The target was a peptidase C51 domain-containing protein from Sulfurimonas, and the sequence used may represent just one domain of it. The site combined loops with short pieces of helix and strand, where exposed phenylalanines and methionines lay beside polar and charged groups. The binder was a helical minibinder of 88 residues. Every structure and binding outcome described here was computed, and none was measured.

Target sequence: MKKIILGFSLLLAFFTGCAQKEVVAISEPKVIEIQPVAEPKRDEDSIIRKAIVESALKYLNKNDGHDCSGFVDLVNSQSGEVFYKSDELYKYFDNTNRSKAIFNIMKTKNKLVTTMLPKVGDLVFFEDTLQKTKRKSGSFNITHVGIVMQVDADGTVHFIHNIQGKNRIDQLNMNFANSQVLSGKNVNSYLKRCPKNRQKQECLGSFFFSAYGAPTPNRYIELSKN

Starting binder sequence: MRELLERLYEALEEGDVEEFARLAKRFAKGLLARVDPTSPFSELVVRLYRSVDEFGIRVQATQDPEEAERYRREMIRRVIRAERRLRR

Co-folded model of the target and the binder:
């Protein structure tokens, strides 16, 4: 058997499948201390991102927003509509869902993140977490969205999202996409229940990750046009 | 996997950058779903998946056609290399 030469050496987990029924909410709340990264940046960007995080935390463990895109819309409205103007969003539906409309407006406004990791306050988008919806040819099936709360040195992204009636913090790490736990640390959370005969990695958020969107348009795409 | 690769080439020839990125990601997801996490190949598959995802993000976000073409060529090189390793 020939090998793929891509450069890493790793890692192992073996699974026989997961219970169909998700029994979440188990966790004694592991208090994750969320803190903004202090950098010599523009004051406005830091203020905006802090406001996003503070707004999102007010609803931690509650059901405010009622679903994933409703939670994001709630936080957007309380943070000065920095992600998008609510009265503009209707123009971006493409016969799918609100999460996709939010993604479309972020893409159109050049707010998609092009770096490997997000910043605190970015949106995180996931695809294919629901049954496939009708969409234009070639477009991604965005079906879920959350808000980035913290980024660890190992690349673990902590994000808050409304899932199963609750605004909770889960984890995403694309460096270890097929691992839920690495060295005792949760690095990827489930976004779907695992049927008994599926590999665990098919149910982790990393399997569904699509993109990030920034709250401010201060990325210098203009330089590439010159 | 082979059929998916052929569809990837078709998307490349048609110039549909987003469909190409979507198919490349579907290919990498297929590998990720099938690899035994305890296999020595697991890390290689995870890195391919992350790489394809990163290129898909950049393809979607870039407004520069030359940069988009560079990302697309890199993605297909990686997909072809992975397919060749798996055929043996």
């Amino acid at each position: 058997m020939k090998k793929i030469i891509l450069g890493f050496s790793l890692l192992l987990a073996f699974f026989t499948g997961c219970a169909q029924k998700e029994v979440v909410a188990i966790s004694e709340p592991k208090v994750i201390e969320i803190q903004p990264v202090a950098e010599p940046k523009r004051d406005e960007d830091s203020i905006i991102r802090k406001a996003i995080v503070e707004s999102a935390l007010k609803y931690l463990n509650k059901n405010d927003g009622h679903d994933c895109s409703g939670f994001v819309d709630l936080v957007n409205s309380q943070s000065g509509e920095v992600f998008y103007k609510s009265d503009e969003l209707y123009k971006y539906f493409d016969n799918t869902n609100r999460s996709k409309a939010i993604f479309n407006i972020m893409k159109t406004k050049n707010k998609l993140v092009t770096t490997m990791l997000p910043k605190v306050g970015d949106l995180v988008f996931f695809e294919d977490t629901l049954q496939k919806t009708k969409r234009k040819s070639g477009s991604f099936n965005i079906t879920h969205v959350g808000i980035v709360m913290q980024v660890d040195a190992d690349g673990t992204v902590h994000f808050i999202h409304n899932i199963q009636g609750k605004n909770r913090i889960d984890q995403l790490n694309m460096n270890f996409a097929n691992s839920q736990v690495l060295s005792g640390k949760n690095v990827n959370s489930y976004l779907k229940r695992c049927p008994k005969n599926r590999q665990k990695q098919e149910c982790l958020g990393s399997f569904f990750f699509s993109a990030y969107g920034a709250p401010t348009p201060n990325r210098y795409i203009e330089l590439s046009k010159n | 996997m082979r059929e998916l690769l052929e569809r990837l080439y078709e998307a490349l020839e048609e110039g549909d950058v987003e469909e190409f990125a979507r198919l490349a990601k579907r290919f990498a997801k297929g590998l990720l779903a099938r690899v035994d996490p305890t296999s020595p190949f697991s890390e290689l598959v995870v890195r391919l998946y992350r790489s394809v995802d990163e290129f898909g993000i950049r393809v979607q976000a870039t407004q520069d056609p030359e940069e988009a073409e560079r990302y697309r060529r890199e993605m297909i090189r990686r997909v072809i290399r992975a397919e060749r390793r798996l055929r043996r």

The binder met the site mainly through its second and third helices and the loop between them. From helix 2, Lys25 and Lys29 formed salt bridges with an acidic patch on the target, made of Glu127 and Asp128, while Leu32 and Ala33 lay against the target's Phe207. From helix 3, Val46, Tyr49 and Arg50 covered the target's stretch from Met174 to Asn178. Each candidate was built on the template, meaning the best design up to that point, and compared with it. The starting binder was the first template.

The first candidate combined P37Y, R50H and D64S, and the predicted effect was strongly negative. Pro37, in the binder's connecting loop, had only grazed the target's Asn178 and Gln201, whereas tyrosine rested on Phe176 and Leu182 in a different binding pose. His50 kept the arginine's contact with the target's Met116 and its hydrogen bond to Asn175, but lost Met174. Position 64 made no lasting contact either way. The new aromatic contacts evidently did not make up for what changed, though no single replacement could be blamed.

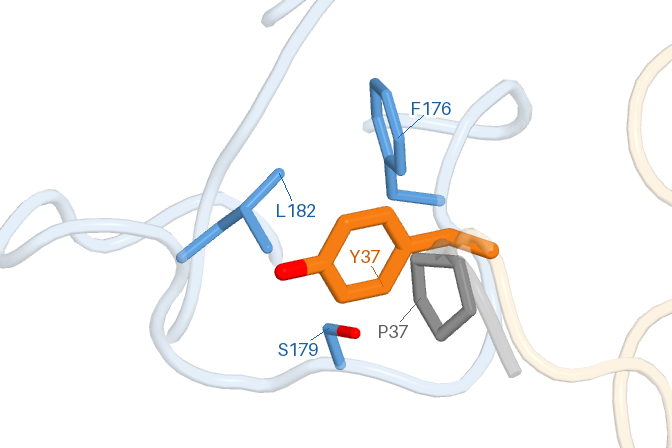
P37Y is shown near the target's Phe176, Ser179 and Leu182, with the old binder laid onto the new pose, the old side chain in gray, the new one in orange and target residues in blue. These views use one predicted model apiece and draw its polar contacts as dashes; the text counts only contacts that most of the models share.

P37R, tried alone, also had a large negative predicted effect. The arginine merely brushed the target's Asn178 and Ser179. The pose shifted, and although the binder's Gln60 gained contact with Lys107, its Leu32 came away from Phe207. Proline restricts the backbone, so it may have been shaping this loop in a way that neither arginine nor tyrosine could.

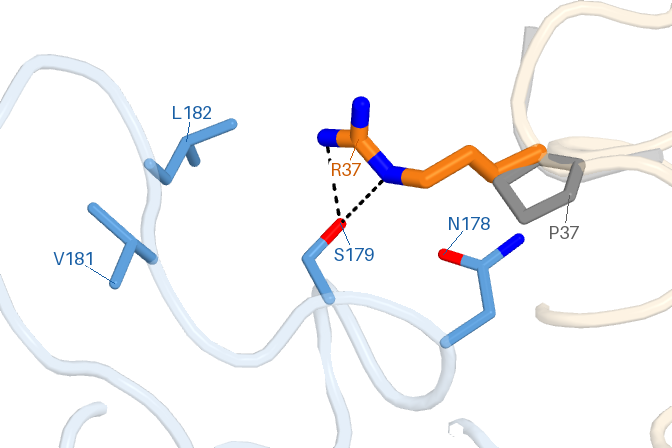
P37R is shown with the target's Asn178, Ser179, Val181 and Leu182, the old binder laid onto the new pose.

For R58I, the prediction was sharply negative. Arg58, on helix 3, had donated a hydrogen bond to the backbone of the target's Thr114. Isoleucine is shorter and has no side-chain donor, and in the shifted pose it hardly reached Thr114 or Leu223. The lost bond probably mattered, since an exposed backbone carbonyl gains little from a hydrocarbon neighbor.

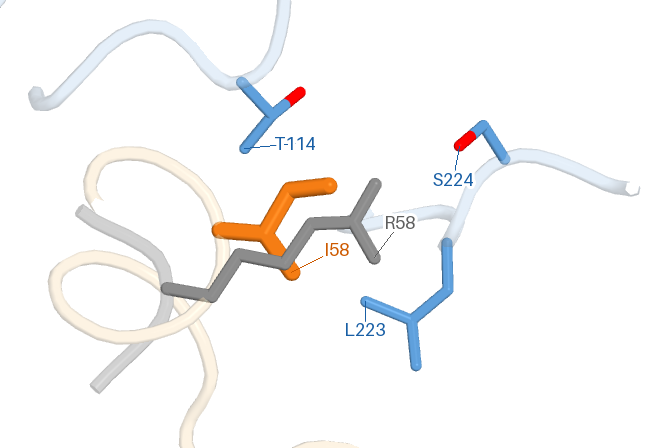
R58I is shown with the target's Thr114, Leu223 and Ser224.

The next candidate carried T38M, E43Y and R85D, with a strongly negative predicted effect. No reliable pose emerged. The binder's Thr38 in the loop, Glu43 on helix 3 and Arg85 on helix 4 had all lacked steady contact with the target, so the contacts did not explain the result.

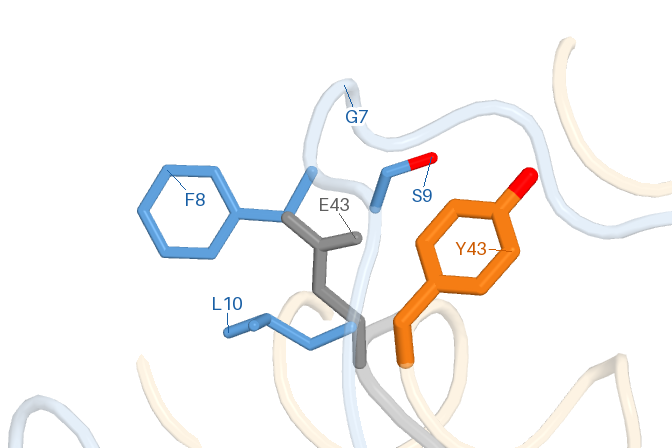
E43Y is shown near the target's Gly7, Phe8, Ser9 and Leu10, with the candidate laid onto the template's pose.

Together, E18I, R22V and R47V had a heavily negative predicted effect, and the binder could not be placed with confidence. On helix 2, Glu18 had formed a salt bridge with the target's Lys107, and Arg22 had skimmed the loop from Gly138 to Phe140. Arg47, on helix 3, had no regular partner. Each replacement exchanged a charge for a beta-branched hydrophobic side chain, which forks next to the backbone and is less at home in a helix. That may have contributed, along with the loss of the salt bridge.

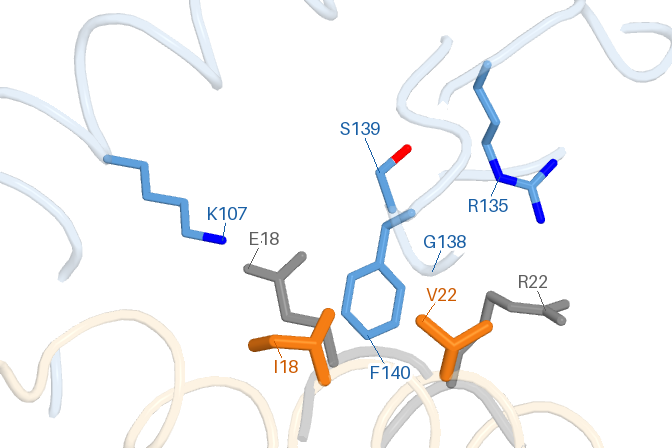
E18I and R22V are shown with the target's Lys107, Arg135, Gly138, Ser139 and Phe140, the candidate laid onto the template's pose.

A21I followed, and its predicted effect was negative by a wide margin. Ala21, on helix 2, had not engaged the target, while isoleucine reached Phe140. However, the pose moved. The binder's Lys25 lost its packing against Glu127 and its hydrogen bond to the Phe209 backbone, and Leu32 left Phe207. The new contact seemed to come at the expense of established ones farther along the helix.

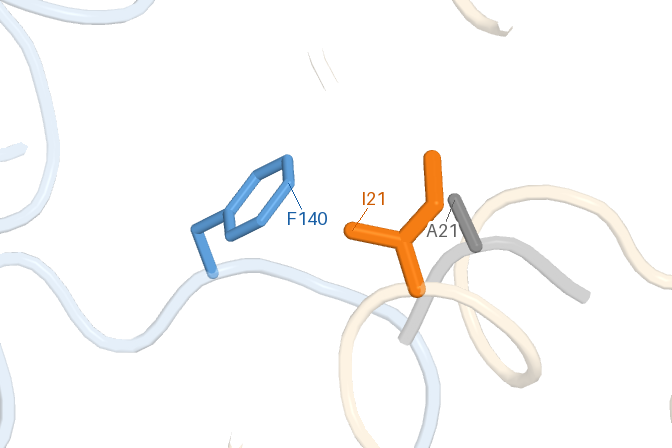
A21I is shown beside the target's Phe140.

With R22E, K29H and Y49F, the predicted effect was severely negative, and no dependable pose was found. The binder's Lys29 had paired with Glu127 and Asp128, lain against Phe207 and hydrogen-bonded to its backbone. Histidine is shorter and mostly neutral, making it a poor substitute in that role. The binder's Tyr49 had contacted Met174, Ala177 and Ser206 and hydrogen-bonded to the backbone of Ser206 and Phe207, whereas phenylalanine lacks the hydroxyl for such bonds. R22E also reversed a charge at the edge of the site. Any of these changes could have been responsible.

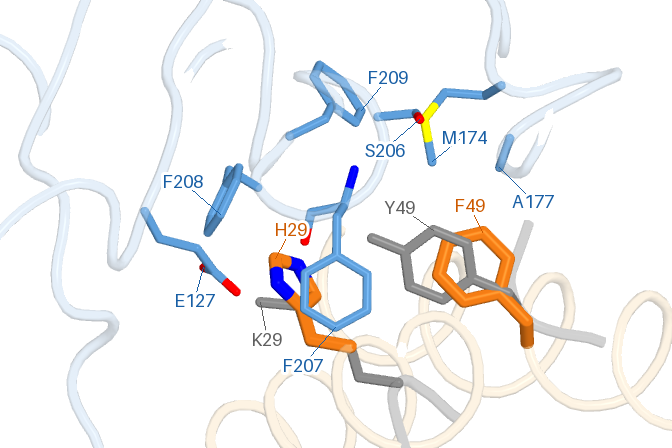
Y49F and K29H are shown with the target's Glu127, Met174, Ala177 and Ser206 through Phe209, the candidate laid onto the template's pose.

A candidate with L44N, V46A and L86R gave a strongly negative prediction, again without a trustworthy pose. Of these binder positions, only Val46 had been in steady contact, against the target's Phe176 and Asn178, and alanine would cover less of that surface. Making Leu44 on helix 3 and Leu86 on helix 4 polar might also have disturbed the binder's own packing.

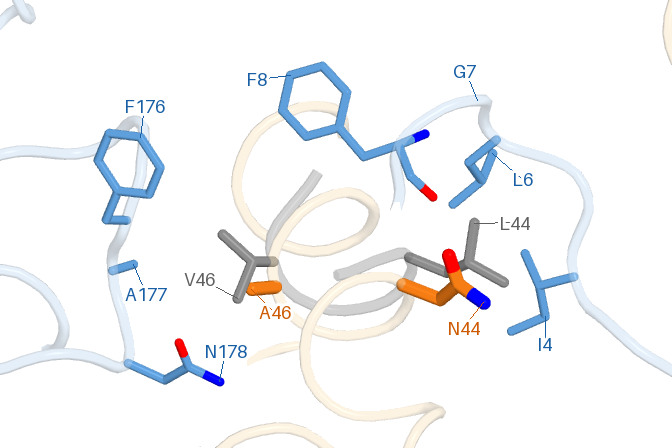
V46A and L44N are shown with target residues including Phe176, Ala177 and Asn178, the candidate laid onto the template's pose.

The predicted effect of E43T, R47Y and R85Y was likewise very negative, leaving the binder's placement uncertain. None of the original side chains had held on to the target, so no lost contact accounted for this. All were charged, and they may have helped stabilize the binder's helices.

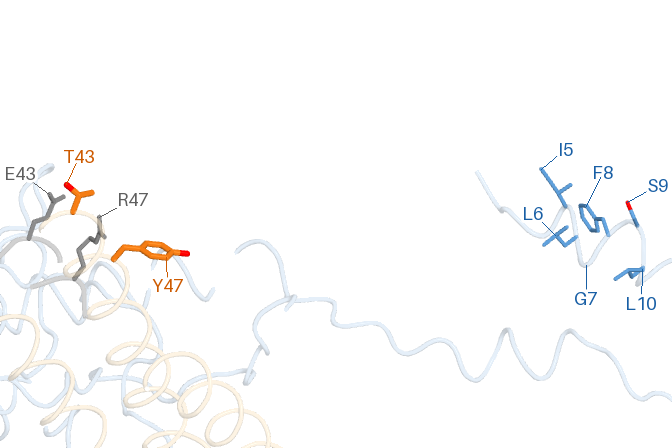
R47Y and E43T are shown near the target's stretch from Ile5 to Leu10.

A33G had a negative predicted effect, though a more moderate one. Ala33, near the end of helix 2, had nestled against the target's Glu202 and Phe207, which glycine scarcely touched. As the pose shifted, the binder's Arg58 and Tyr71 met Leu223, but Ile57 lost Ala211. The alanine methyl probably both filled a small space and steadied the helix. The starting binder remained the template.

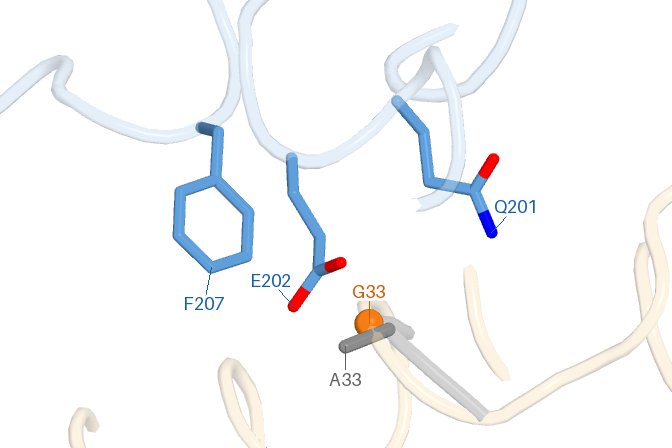
A33G is shown with the target's Gln201, Glu202 and Phe207.

For V35T, the predicted effect was positive. In the connecting loop, Val35 had used its backbone to hydrogen-bond with the target's Gln201. Thr35 kept that bond and added a backbone bond to Asn178. The pose adjusted, bringing the binder's Leu32 against Ala177 and Pro37 against Asn178 and Ser179. Threonine resembles valine in shape but carries a hydroxyl, which may suit these polar surroundings. Because the new bond came from the backbone, the benefit probably lay in how the loop settled. This candidate became the template.

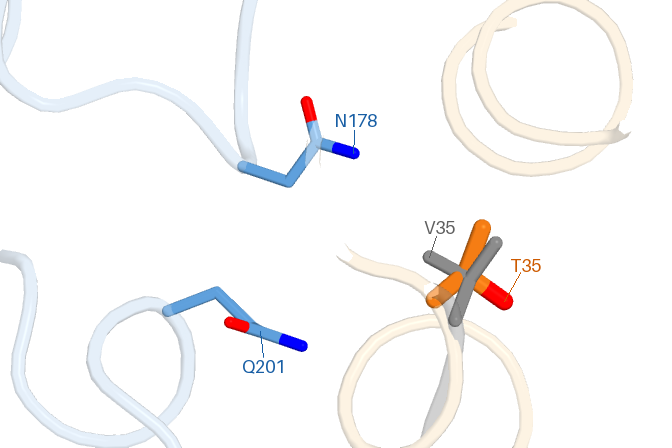
V35T is shown with the target's Asn178 and Gln201, the old binder laid onto the new pose.

E54Q came next and produced a positive predicted effect. In the new template, Glu54 on helix 3 made only glancing contact with the target's Thr114. Glutamine hydrogen-bonded to that residue's backbone and lay against Met116, although the binder's Glu19 lost a bond to the Gly138 backbone. An amide can donate a hydrogen bond to a carbonyl, as a charged carboxylate cannot, which plausibly explained the gain. The replacement joined V35T in the template.

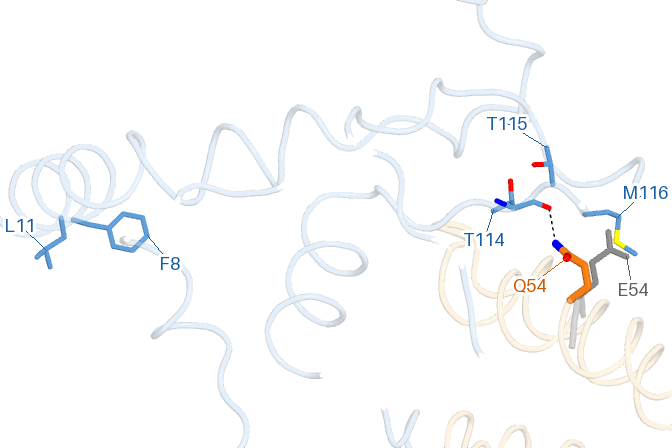
E54Q is shown with target residues including Thr114, Thr115 and Met116.

When A21L, D36P and I57V were introduced together, the predicted effect was positive. Leu21 reached the target's Phe140 from helix 2, and Val57 met the same ring from helix 3 while keeping the isoleucine's contact with Ala211. In the loop, Pro36 stayed at the fringe of Asn178 and Gln201, as aspartate had. The binder's Leu32 and Thr35 lost their backbone bonds to Gln201, and Pro37 lost Ser179.

Covering Phe140 from both helices may have outweighed those losses. Leucine branches farther from the backbone than isoleucine and might fit position 21 more easily, but the template and accompanying replacements also differed from those of A21I. No one change could take the credit, and all three were carried forward.

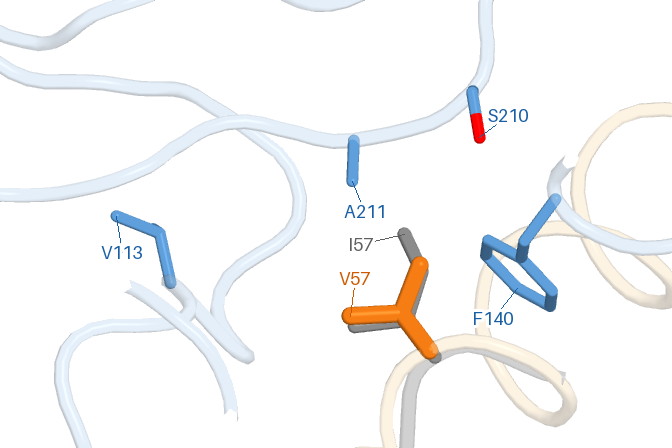
I57V is shown with the target's Val113, Phe140, Ser210 and Ala211.

R50Y, on that template, had a large negative predicted effect and yielded no convincing pose. The binder's Arg50 had lain against the target's Met116 and Met174 while hydrogen-bonding to Asn175. Arginine offers a flexible hydrocarbon stem with a polar tip, and a rigid ring may be unable to serve both purposes here. The earlier loss of Met174 contact with histidine was consistent with that reading.

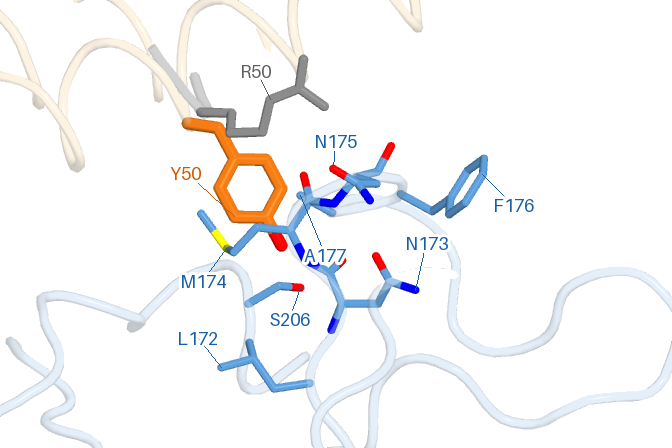
R50Y is shown with the target's Leu172 through Ala177 and Ser206, the candidate laid onto the template's pose.

The combination of Y49H, Q63E and E83D was essentially neutral in its predicted effect. His49 retained the hydrogen bond to the target's Ser206 backbone and still rested on Phe207, but gave up the bond to Phe207 and the packing against Met174, Ala177 and Ser206. The binder's Glu63 came just within reach of Asn110, and position 83 remained out of contact. Elsewhere, the binder's Glu18 and Leu21 picked up Ser139, while Leu21 lost Phe140, Arg22 lost Gly138 and Lys25 lost its bond to Phe209. A smaller polar ring thus appeared tolerable at position 49 in this combination. The template was kept.

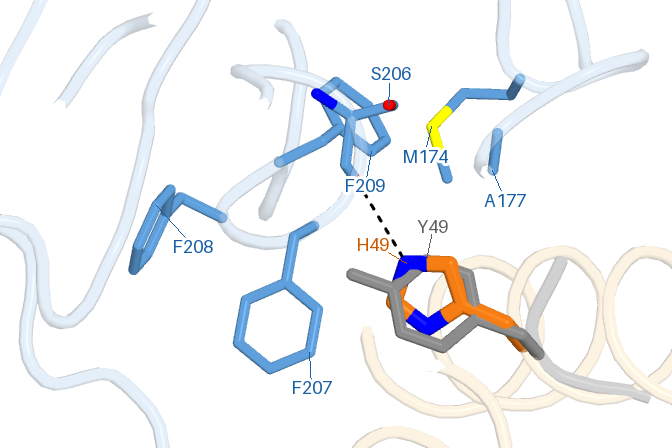
Y49H is shown with the target's Met174, Ala177 and Ser206 through Phe209.

E18D made no appreciable predicted difference. In this template, the binder's Glu18 no longer had its original salt bridge to Lys107 or any other steady partner, and aspartate only grazed the target's Ser139. Shortening the side chain while keeping its charge apparently had little to disturb, and the replacement was not adopted.

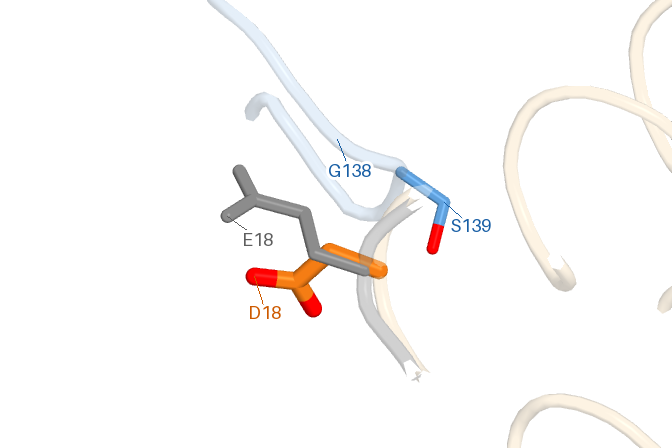
E18D is shown with the target's Gly138 and Ser139.

The best design overall carried A21L, V35T, D36P, E54Q and I57V. Its predicted binding was far better than that of the starting binder, and its interface was modelled with confidence.

Final binder sequence: MRELLERLYEALEEGDVEEFLRLAKRFAKGLLARTPPTSPFSELVVRLYRSVDQFGVRVQATQDPEEAERYRREMIRRVIRAERRLRR

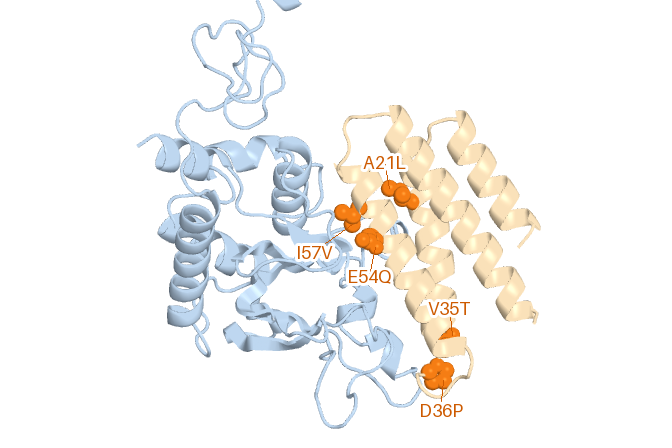
The whole final complex is shown with the target in pale blue, the binder in pale orange and the side chains that differ from the start as orange spheres.

Taken together, the predictions favored a binder that paired well-fitted hydrophobic contacts with hydrogen bonds to the target's backbone. On helix 2, the best design kept Lys25 and Lys29 at the acidic patch, with Leu32 and a small Ala33 against Phe207. In the loop, the predictions favored threonine at 35 and proline at 37 beside the target's Asn178. On helix 3, the design kept Val46 against Phe176, a hydrogen-bonding ring at 49 for Ser206 and Phe207, and arginine at 50 for the methionines and Asn175. Donors suited the Thr114 backbone, namely arginine at 58 and glutamine at 54, although the glutamine's contact did not remain steady in the final model. Leu21 and Val57 flanked the target's Phe140, with support only as part of a combination.

The predictions argued against isoleucine at 21 or 58, glycine at 33, arginine at 37 and tyrosine at 50. They also discouraged replacing several charged or hydrophobic residues at once with unlike ones, even away from the interface. An added contact was not enough to improve predicted binding when the established contacts around Phe207 and the acidic patch were loosened to make it.